Researcher: The target is a bacterial SH3b domain-containing protein.

Target sequence: MTYRNAAIFLAAFYLVLPNAGAQAPTPAVPAVLTAASSVYTSIGEKPAILYDGLSTKANKLFIVSRFQPLEVLVRLDKWTKVRDADGAIGWVENNVLSDRRFVRVTANVAEIRGTISSASPLIFEAQRDVLLEVTGAATNGWLPVRHRDGQSGFVRGVQVWGG

Starting minibinder: MKDYEIKEKFDKFLKEAEERMGNTENFKKLKEKFEEILKEVLESIFEDAFQASAKKMSKIIKEFAPEPVLDEIMDGLYEMMEV

Folding the sequences together gives this model.
């Protein structure tokens, strides 16, 4: 559903945002990690395996698709302990993680708007499980995002996970 | 990603899984579940639905693939999900 509607709005979007997601380990806000904020990362361009231990010989729990957001629980030298959007916990190799930040839609339909107001024009809608790239810092509960189809806008943080 | 690319990925995976599991009852059940997922993917948001299915497909493999070939079939799913 998202892709059919997305094609109608493609001409309205421009790329180019500051590289806000390039920091590691990056919270969505300044690097004060003692503020009890969740720290998120994303899988890179290749899928990853979630393991139940710190070894590629450990049990494979499941495949995590490219760009999926994960909550960082423990960072080690070559491995990171993560939690996914469903609460599953496991280990990934650091080399599968990326500085590109994504969020996953958790609402049935997320509304991406032209500015940081629910009164602003609707740009497009994204169904549950759609991934949106985070293109800047959150402001007043809104995240700037871009869909793979090139459409951009602002989404309410409560409609997504990982940001 | 286009419909034919997604279908090709499923067909390749299922062929390789059959080579490892044989045409067993467990393989037939795995194939049936993967074909249900493919139908859902083709009826909805193609790439987003496909990528969102990785965890579900992993669980299906762990349910039906026997221990000697489980890792190989999981590796096959990894390859299928790699763009």
């Amino acid at each position: 559903m998202t892709y059919r509607n997305a094609a109608i709005f493609l001409a309205a979007f421009y790329l180019v945002l500051p590289n806000a997601g390039a920091q590691a380990p990056t919270p969505a806000v300044p690097a004060v990690l003692t503020a009890a904020s969740s720290v998120y990362t994303s899988i890179g361009e290749k899928p990853a395996i979630l393991y139940d231990g710190l070894s590629t010989k450990a049990n494979k729990l499941f495949i995590v698709s490219r760009f999926q957001p994960l909550e960082v629980l423990v960072r080690l030298d070559k491995w990171t302990k993560v939690r996914d959007a469903d609460g599953a916990i496991g280990w990934v190799e650091n080399n599968v993680l990326s500085d590109r930040r994504f969020v996953r839609v958790t609402a049935n339909v997320a509304e991406i708007r032209g500015t940081i107001s629910s009164a602003s024009p609707l740009i497009f809608e994204a169904q549950r499980d759609v991934l949106l790239e985070v293109t800047g810092a959150a402001t007043n509960g809104w995240l700037p995002v871009r869909h793979r189809d090139g459409q951009s806008g602002f989404v309410r943080g409560v409609q997504v996970w990982g940001g | 990603m286009k419909d034919y690319e997604i279908k090709e990925k499923f067909d390749k995976f299922l062929k390789e899984a059959e080579e490892r599991m044989g045409n067993t009852e467990n393989f037939k059940k795995l194939k049936e579940k993967f074909e249900e997922i493919l139908k859902e993917v083709l009826e909805s948001i193609f790439e987003d639905a496909f990528q969102a299915s990785a965890k579900k497909m992993s669980k299906i493999i762990k349910e039906f693939a026997p221990e000697p070939v489980l890792d190989e079939i999981m590796d096959g799913l990894y390859e299928m999900m790699e763009v």

Modeller: All structures and binding effects here are computed, not measured, and may be mistaken.

Researcher: What does Ala54Asn do in the binder's third helix?

Modeller: Ala54 rests against Ile63, on a strand of the target. With asparagine, computed binding goes down, and the variant has no reliable placement on the target. A larger, polar amide probably fits poorly where a methyl group meets a hydrophobic side chain. The starting design remains the running best.

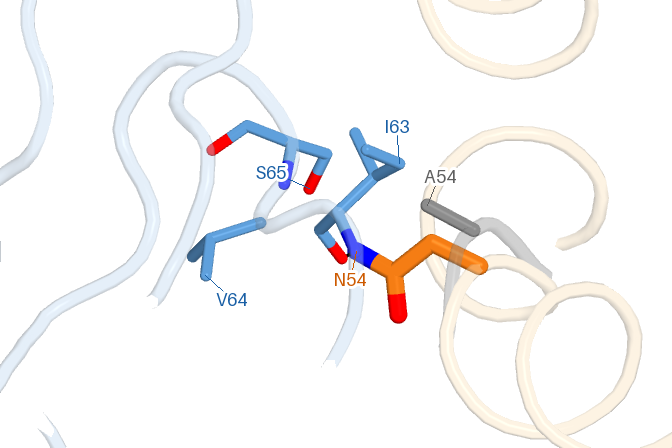
Ala54Asn near the target's Ile63, Val64 and Ser65, with the old side chain gray, the new one orange and target residues blue. Throughout, dashed lines are the polar contacts of just the one model drawn; the text goes by what most predictions agree on, which may be fewer bonds.

Researcher: What about Ser58Glu together with Lys62Arg, further along that helix?

Modeller: Ser58 touches the target's Phe62 and hydrogen-bonds to the backbone of Ile63. The binder's Lys62 lies against the target's Leu61 and hydrogen-bonds to the backbone of Lys60. This variant ranks worse and is dropped. Its binding arrangement is uncertain. Glutamate may be too long for serine's place beside the strand, but the two effects cannot be separated.

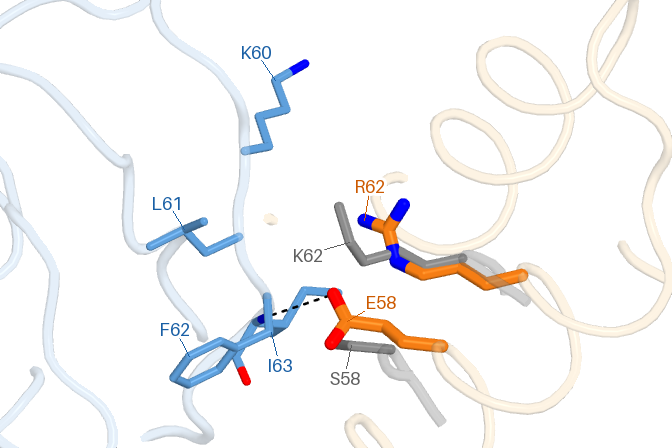
Ser58Glu and Lys62Arg, shown with the target's Lys60, Leu61, Phe62 and Ile63.

Researcher: How does Ile45Pro fare, in the loop before the third helix?

Modeller: Ile45 only grazes the target's Gln127. The variant is predicted to bind far better and becomes the running best. Pro45 makes no consistent contact, the binder shifts on the target, and its Glu47 loses a salt bridge to the target's Arg66 while its Glu82 eases away from Lys46. These contacts don't explain the gain. Perhaps removing the branched isoleucine lets the loop and helix settle differently.

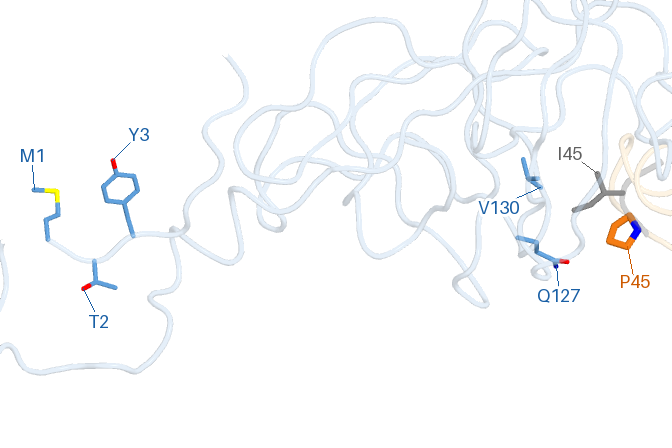
Ile45Pro, with target residues including Gln127 and Val130.

Researcher: With Pro45 in place, what happens with Leu77Trp in the fourth helix?

Modeller: Leu77 is another hydrophobic partner of the target's Ile63. Computed binding falls sharply, so leucine stays. Tryptophan still reaches Ile63, but the binder's Gln51 loses its backbone hydrogen bond with the target's Ser65. The bulky ring probably nudges the neighbouring helix out of position.

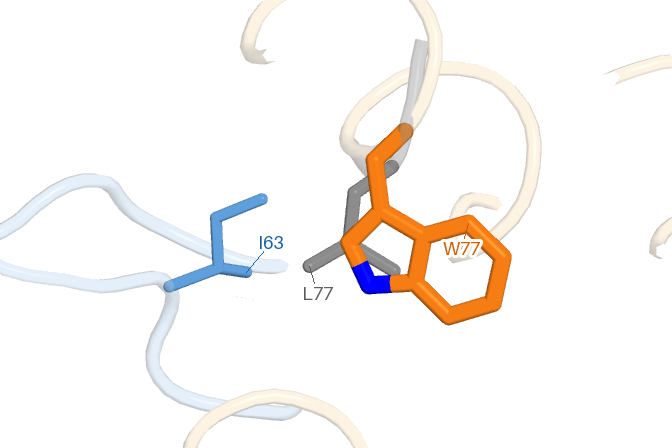
Leu77Trp beside the target's Ile63.

Researcher: And Ala54Gly, which removes the methyl group touching the target's Ile63?

Modeller: It ranks worse than the running best, and alanine is kept. Glycine hardly reaches Ile63. The binder's Gln51 loses its hydrogen bond to the target's Ser65 and its contact with Arg66, and the binder's Met81 leaves the target's Pro47. The methyl group seems to fill a small space, and glycine also tends to destabilize helices.

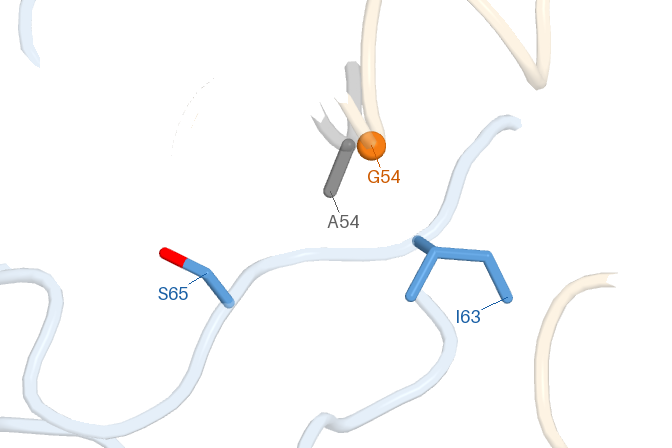
Ala54Gly near the target's Ile63 and Ser65.

Researcher: What comes of combining Phe46Leu and Met74Leu?

Modeller: Phe46, early in the third helix, leans on the target's Val130. Met74, in the fourth, lies across the target's Lys60, Phe62 and Ile63. Computed binding is essentially unchanged, and neither replacement is carried forward. Leu46 meets the target's Gln127 instead, and Leu74 retains only Lys60. Both positions remain hydrophobic, which may be enough, although opposing effects could be cancelling.

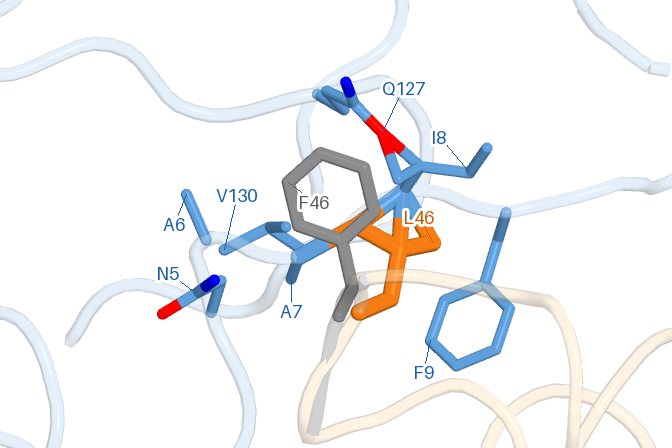
Phe46Leu near target residues including Gln127 and Val130, with the old binder laid onto the new pose.

Researcher: What does Ser58Pro do?

Modeller: It replaces the serine that sits against the target's Phe62 and bonds to the Ile63 backbone. The variant is predicted to bind much worse and is set aside. No dependable arrangement of the complex emerges. Proline has no hydroxyl for that bond and interrupts a helix's own hydrogen bonding, either of which could be responsible.

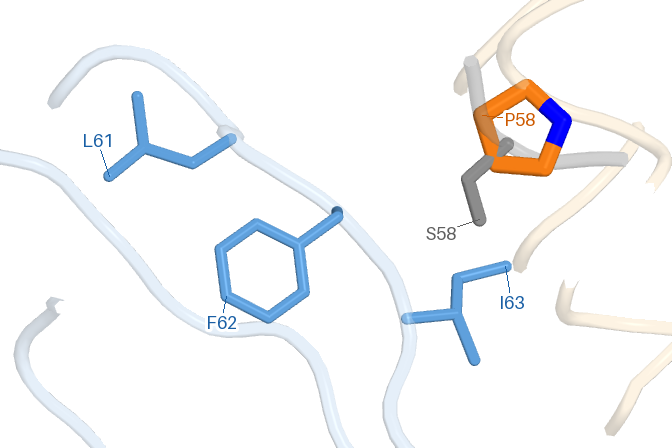
Ser58Pro with the target's Leu61, Phe62 and Ile63.

Researcher: How about the charge reversal Lys55Glu, in the third helix?

Modeller: Lys55 runs along the target's Phe62 and forms salt bridges with its Asp84 and Asp86. Computed binding goes down steeply, so lysine stays. Glu55 touches the target's Val64 instead, while the binder's Lys59 takes over the aspartates and its Ala54 meets the target's Ser65. The binder's Lys62 loses its hydrogen bond to the target's Lys60, and its Met74 loses touch with that residue too. The acidic patch likely repels glutamate, and the substitute salt bridges appear not to compensate.

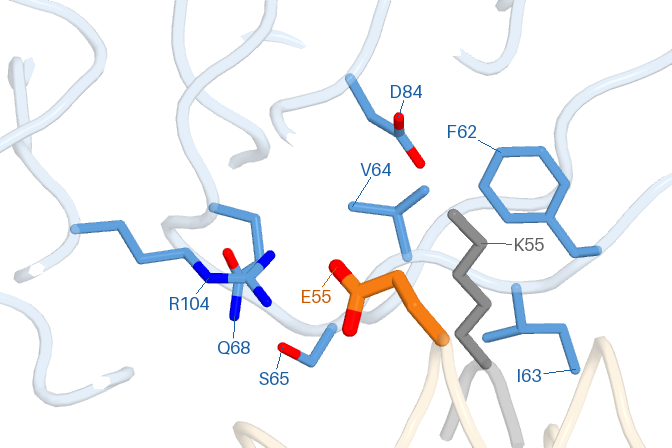
Lys55Glu among target residues including Phe62, Val64 and Asp84.

Researcher: What is the result of Ala54Ile with Asp71Ser?

Modeller: Ala54 sits on the target's Ile63, while Asp71, in the fourth helix, just brushes the target's Lys60. The pair ranks far worse, and the running best stands. Ile54 spreads over the target's Pro47, Ile63, Val64 and Ser65, and Ser71 hydrogen-bonds to Lys60. However, the binder's Gln51 loses its Ser65 bond and Arg66 contact, and its Lys62 loses the bond to the target's backbone. Isoleucine may wedge the helix away, though losing aspartate's charge could also matter.

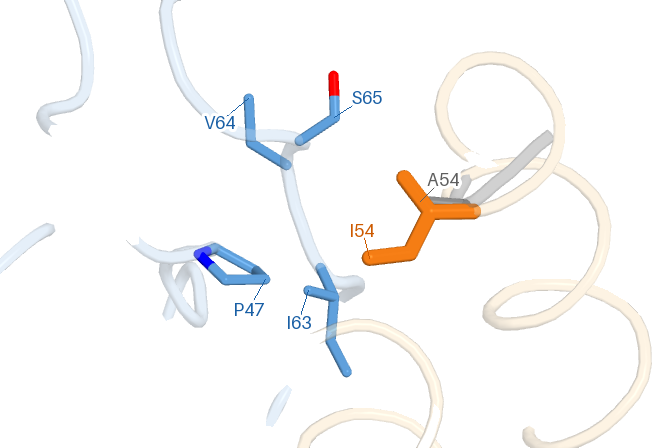
Ala54Ile with the target's Pro47, Ile63, Val64 and Ser65.

Researcher: And Asp71Trp alone, where the aspartate makes only glancing contact with the target's Lys60?

Modeller: Predicted binding is much worse, so aspartate is retained. Tryptophan lies against the target's Asn59 and Lys60, and that added contact doesn't account for the drop. One possibility is that a negative charge near Lys60 helps even without a steady salt bridge.

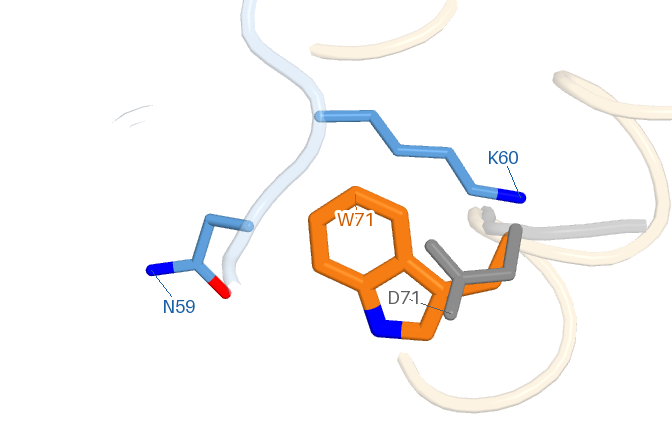
Asp71Trp beside the target's Asn59 and Lys60.

Researcher: What does Met74Asn change?

Modeller: Met74 covers the target's Lys60, Phe62 and Ile63. With asparagine the design ranks far worse, and methionine stays. Asn74 only skims Lys60 and Ile63. The binder's Lys62 loses its hold on the target's Lys60 backbone and Leu61, although its Glu82 regains contact with the target's Lys46. Since the variant with leucine here holds level, this position probably needs hydrophobic bulk more than methionine itself.

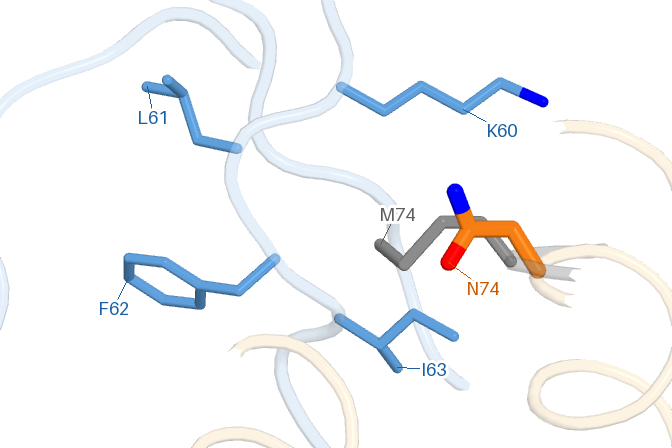
Met74Asn near the target's Lys60, Leu61, Phe62 and Ile63.

Researcher: What about Lys55Asn paired with Ser58Met?

Modeller: Both original residues touch the target's Phe62, with Lys55 also pairing with Asp84 and Asp86, and Ser58 bonding to the Ile63 backbone. Computed binding drops a long way, and neither replacement is kept. The variant finds no trustworthy position on the target. Asparagine lacks the charge and methionine lacks the hydroxyl, so either or both may be at fault.

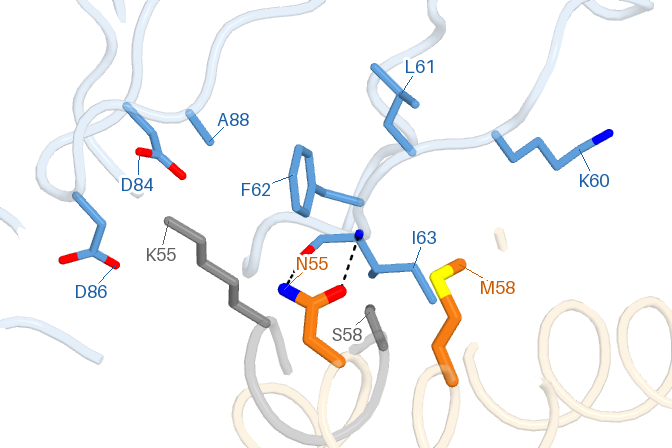
Lys55Asn and Ser58Met, with target residues including Phe62, Ile63, Asp84 and Asp86.

Researcher: How does Ser44Gly fare, in the loop just before the binder's Pro45?

Modeller: Ser44 has no lasting contact with the target. The variant is predicted to bind better and becomes the running best. Gly44 lightly touches the target's Gln127, Pro45 now rests on Gln127 and Val130, and the binder's Glu47 recovers its salt bridge with Arg66. Meanwhile the binder's Gln51, Met74 and Tyr78 lose contact with the target's Arg66, Phe62 and Ile63, respectively. Glycine allows backbone angles that serine disfavors, which may let the loop approach the target.

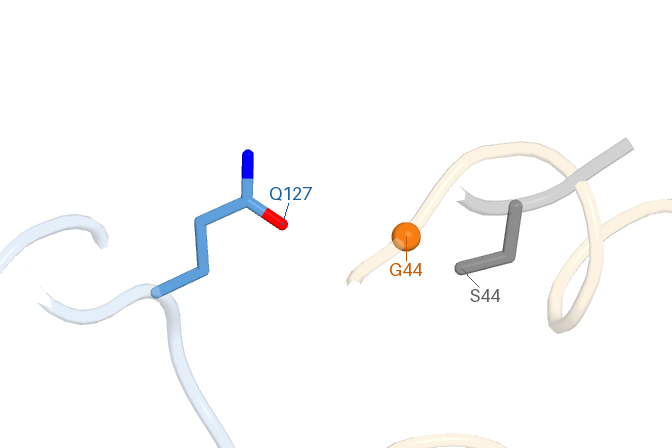
Ser44Gly near the target's Gln127.

Researcher: With Gly44 carried forward, what does Pro45Gly do?

Modeller: Pro45 is now against the target's Gln127 and Val130. The variant ranks about level, so proline stays. Gly45 keeps no regular contact, and the binder's Asp48 loses a hydrogen bond to the backbone of the target's Leu131. Proline's rigidity and contacts therefore seem dispensable here, which fits the idea that the earlier gain comes from removing isoleucine.

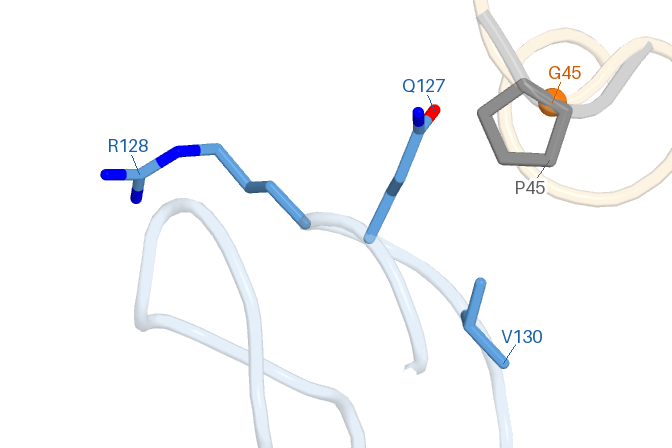
Pro45Gly with the target's Gln127, Arg128 and Val130.

Researcher: What happens with Arg20Lys and Gln51Asn together?

Modeller: Arg20, in the first helix, has no stable contact with the target. Gln51, in the third, lies against the target's Ser65 and makes a backbone hydrogen bond with it. Computed binding goes up, making this the running best. Asn51 preserves both interactions, Lys20 likewise stays clear, and the binder's Glu47 loses its salt bridge to the target's Arg66. The contacts leave the gain unexplained. The shorter amide may fit more neatly, but neither replacement can be credited alone.

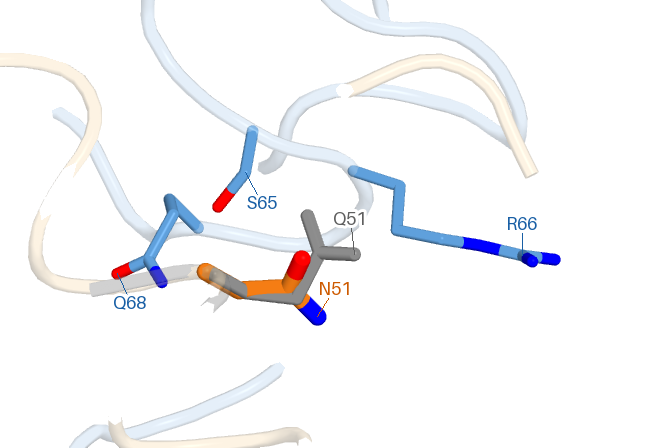
Gln51Asn beside the target's Ser65, Arg66 and Gln68.

Researcher: Which design is best overall?

Modeller: That last variant, carrying Arg20Lys, Ser44Gly, Ile45Pro and Gln51Asn. It ranks far better than the start, and its interface is predicted with confidence.

Final sequence: MKDYEIKEKFDKFLKEAEEKMGNTENFKKLKEKFEEILKEVLEGPFEDAFNASAKKMSKIIKEFAPEPVLDEIMDGLYEMMEV

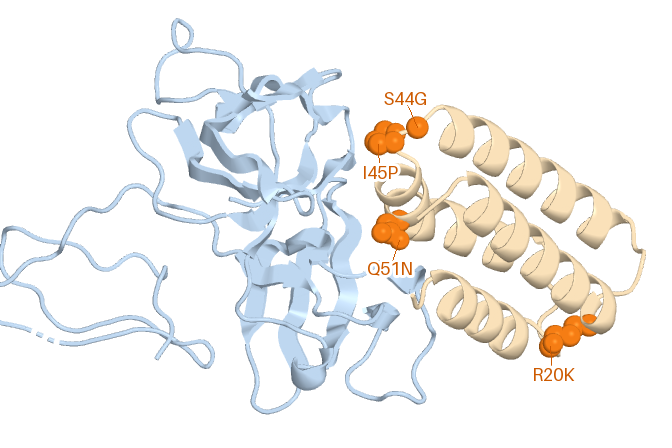
The final complex, with the target pale blue, the binder pale orange and side chains that differ from the start as orange spheres.

Researcher: What does this target want from a binder?

Modeller: The predictions favor a close fit of the third and fourth helices along the target's stretch from Lys60 to Ser65. Around its Ile63, they favor alanine at binder position 54 and medium-sized hydrophobic side chains at 74 and 77. Polar contacts with that stretch come from an amide at 51, serine at 58 and lysine at 62. Charges are best matched, with the binder's Lys55 facing the target's Asp84 and Asp86, and its Asp71 and Asp75 near Lys60.

At the flanks, the binder's Glu47 and Asp48 pair with the target's Arg148, its Tyr78 and Met81 cover Pro47, and its Glu82 pairs with Lys46, though no variant tests these positions. The loop does best with glycine at binder position 44 and proline or glycine at 45.

The predictions argue against tryptophan at 71 or 77, glycine or larger side chains at 54, proline at 58, a negative charge at 55 and a short polar residue at 74. Extra contact alone is a poor guide, especially when it costs the hydrogen bonds along the target's strand.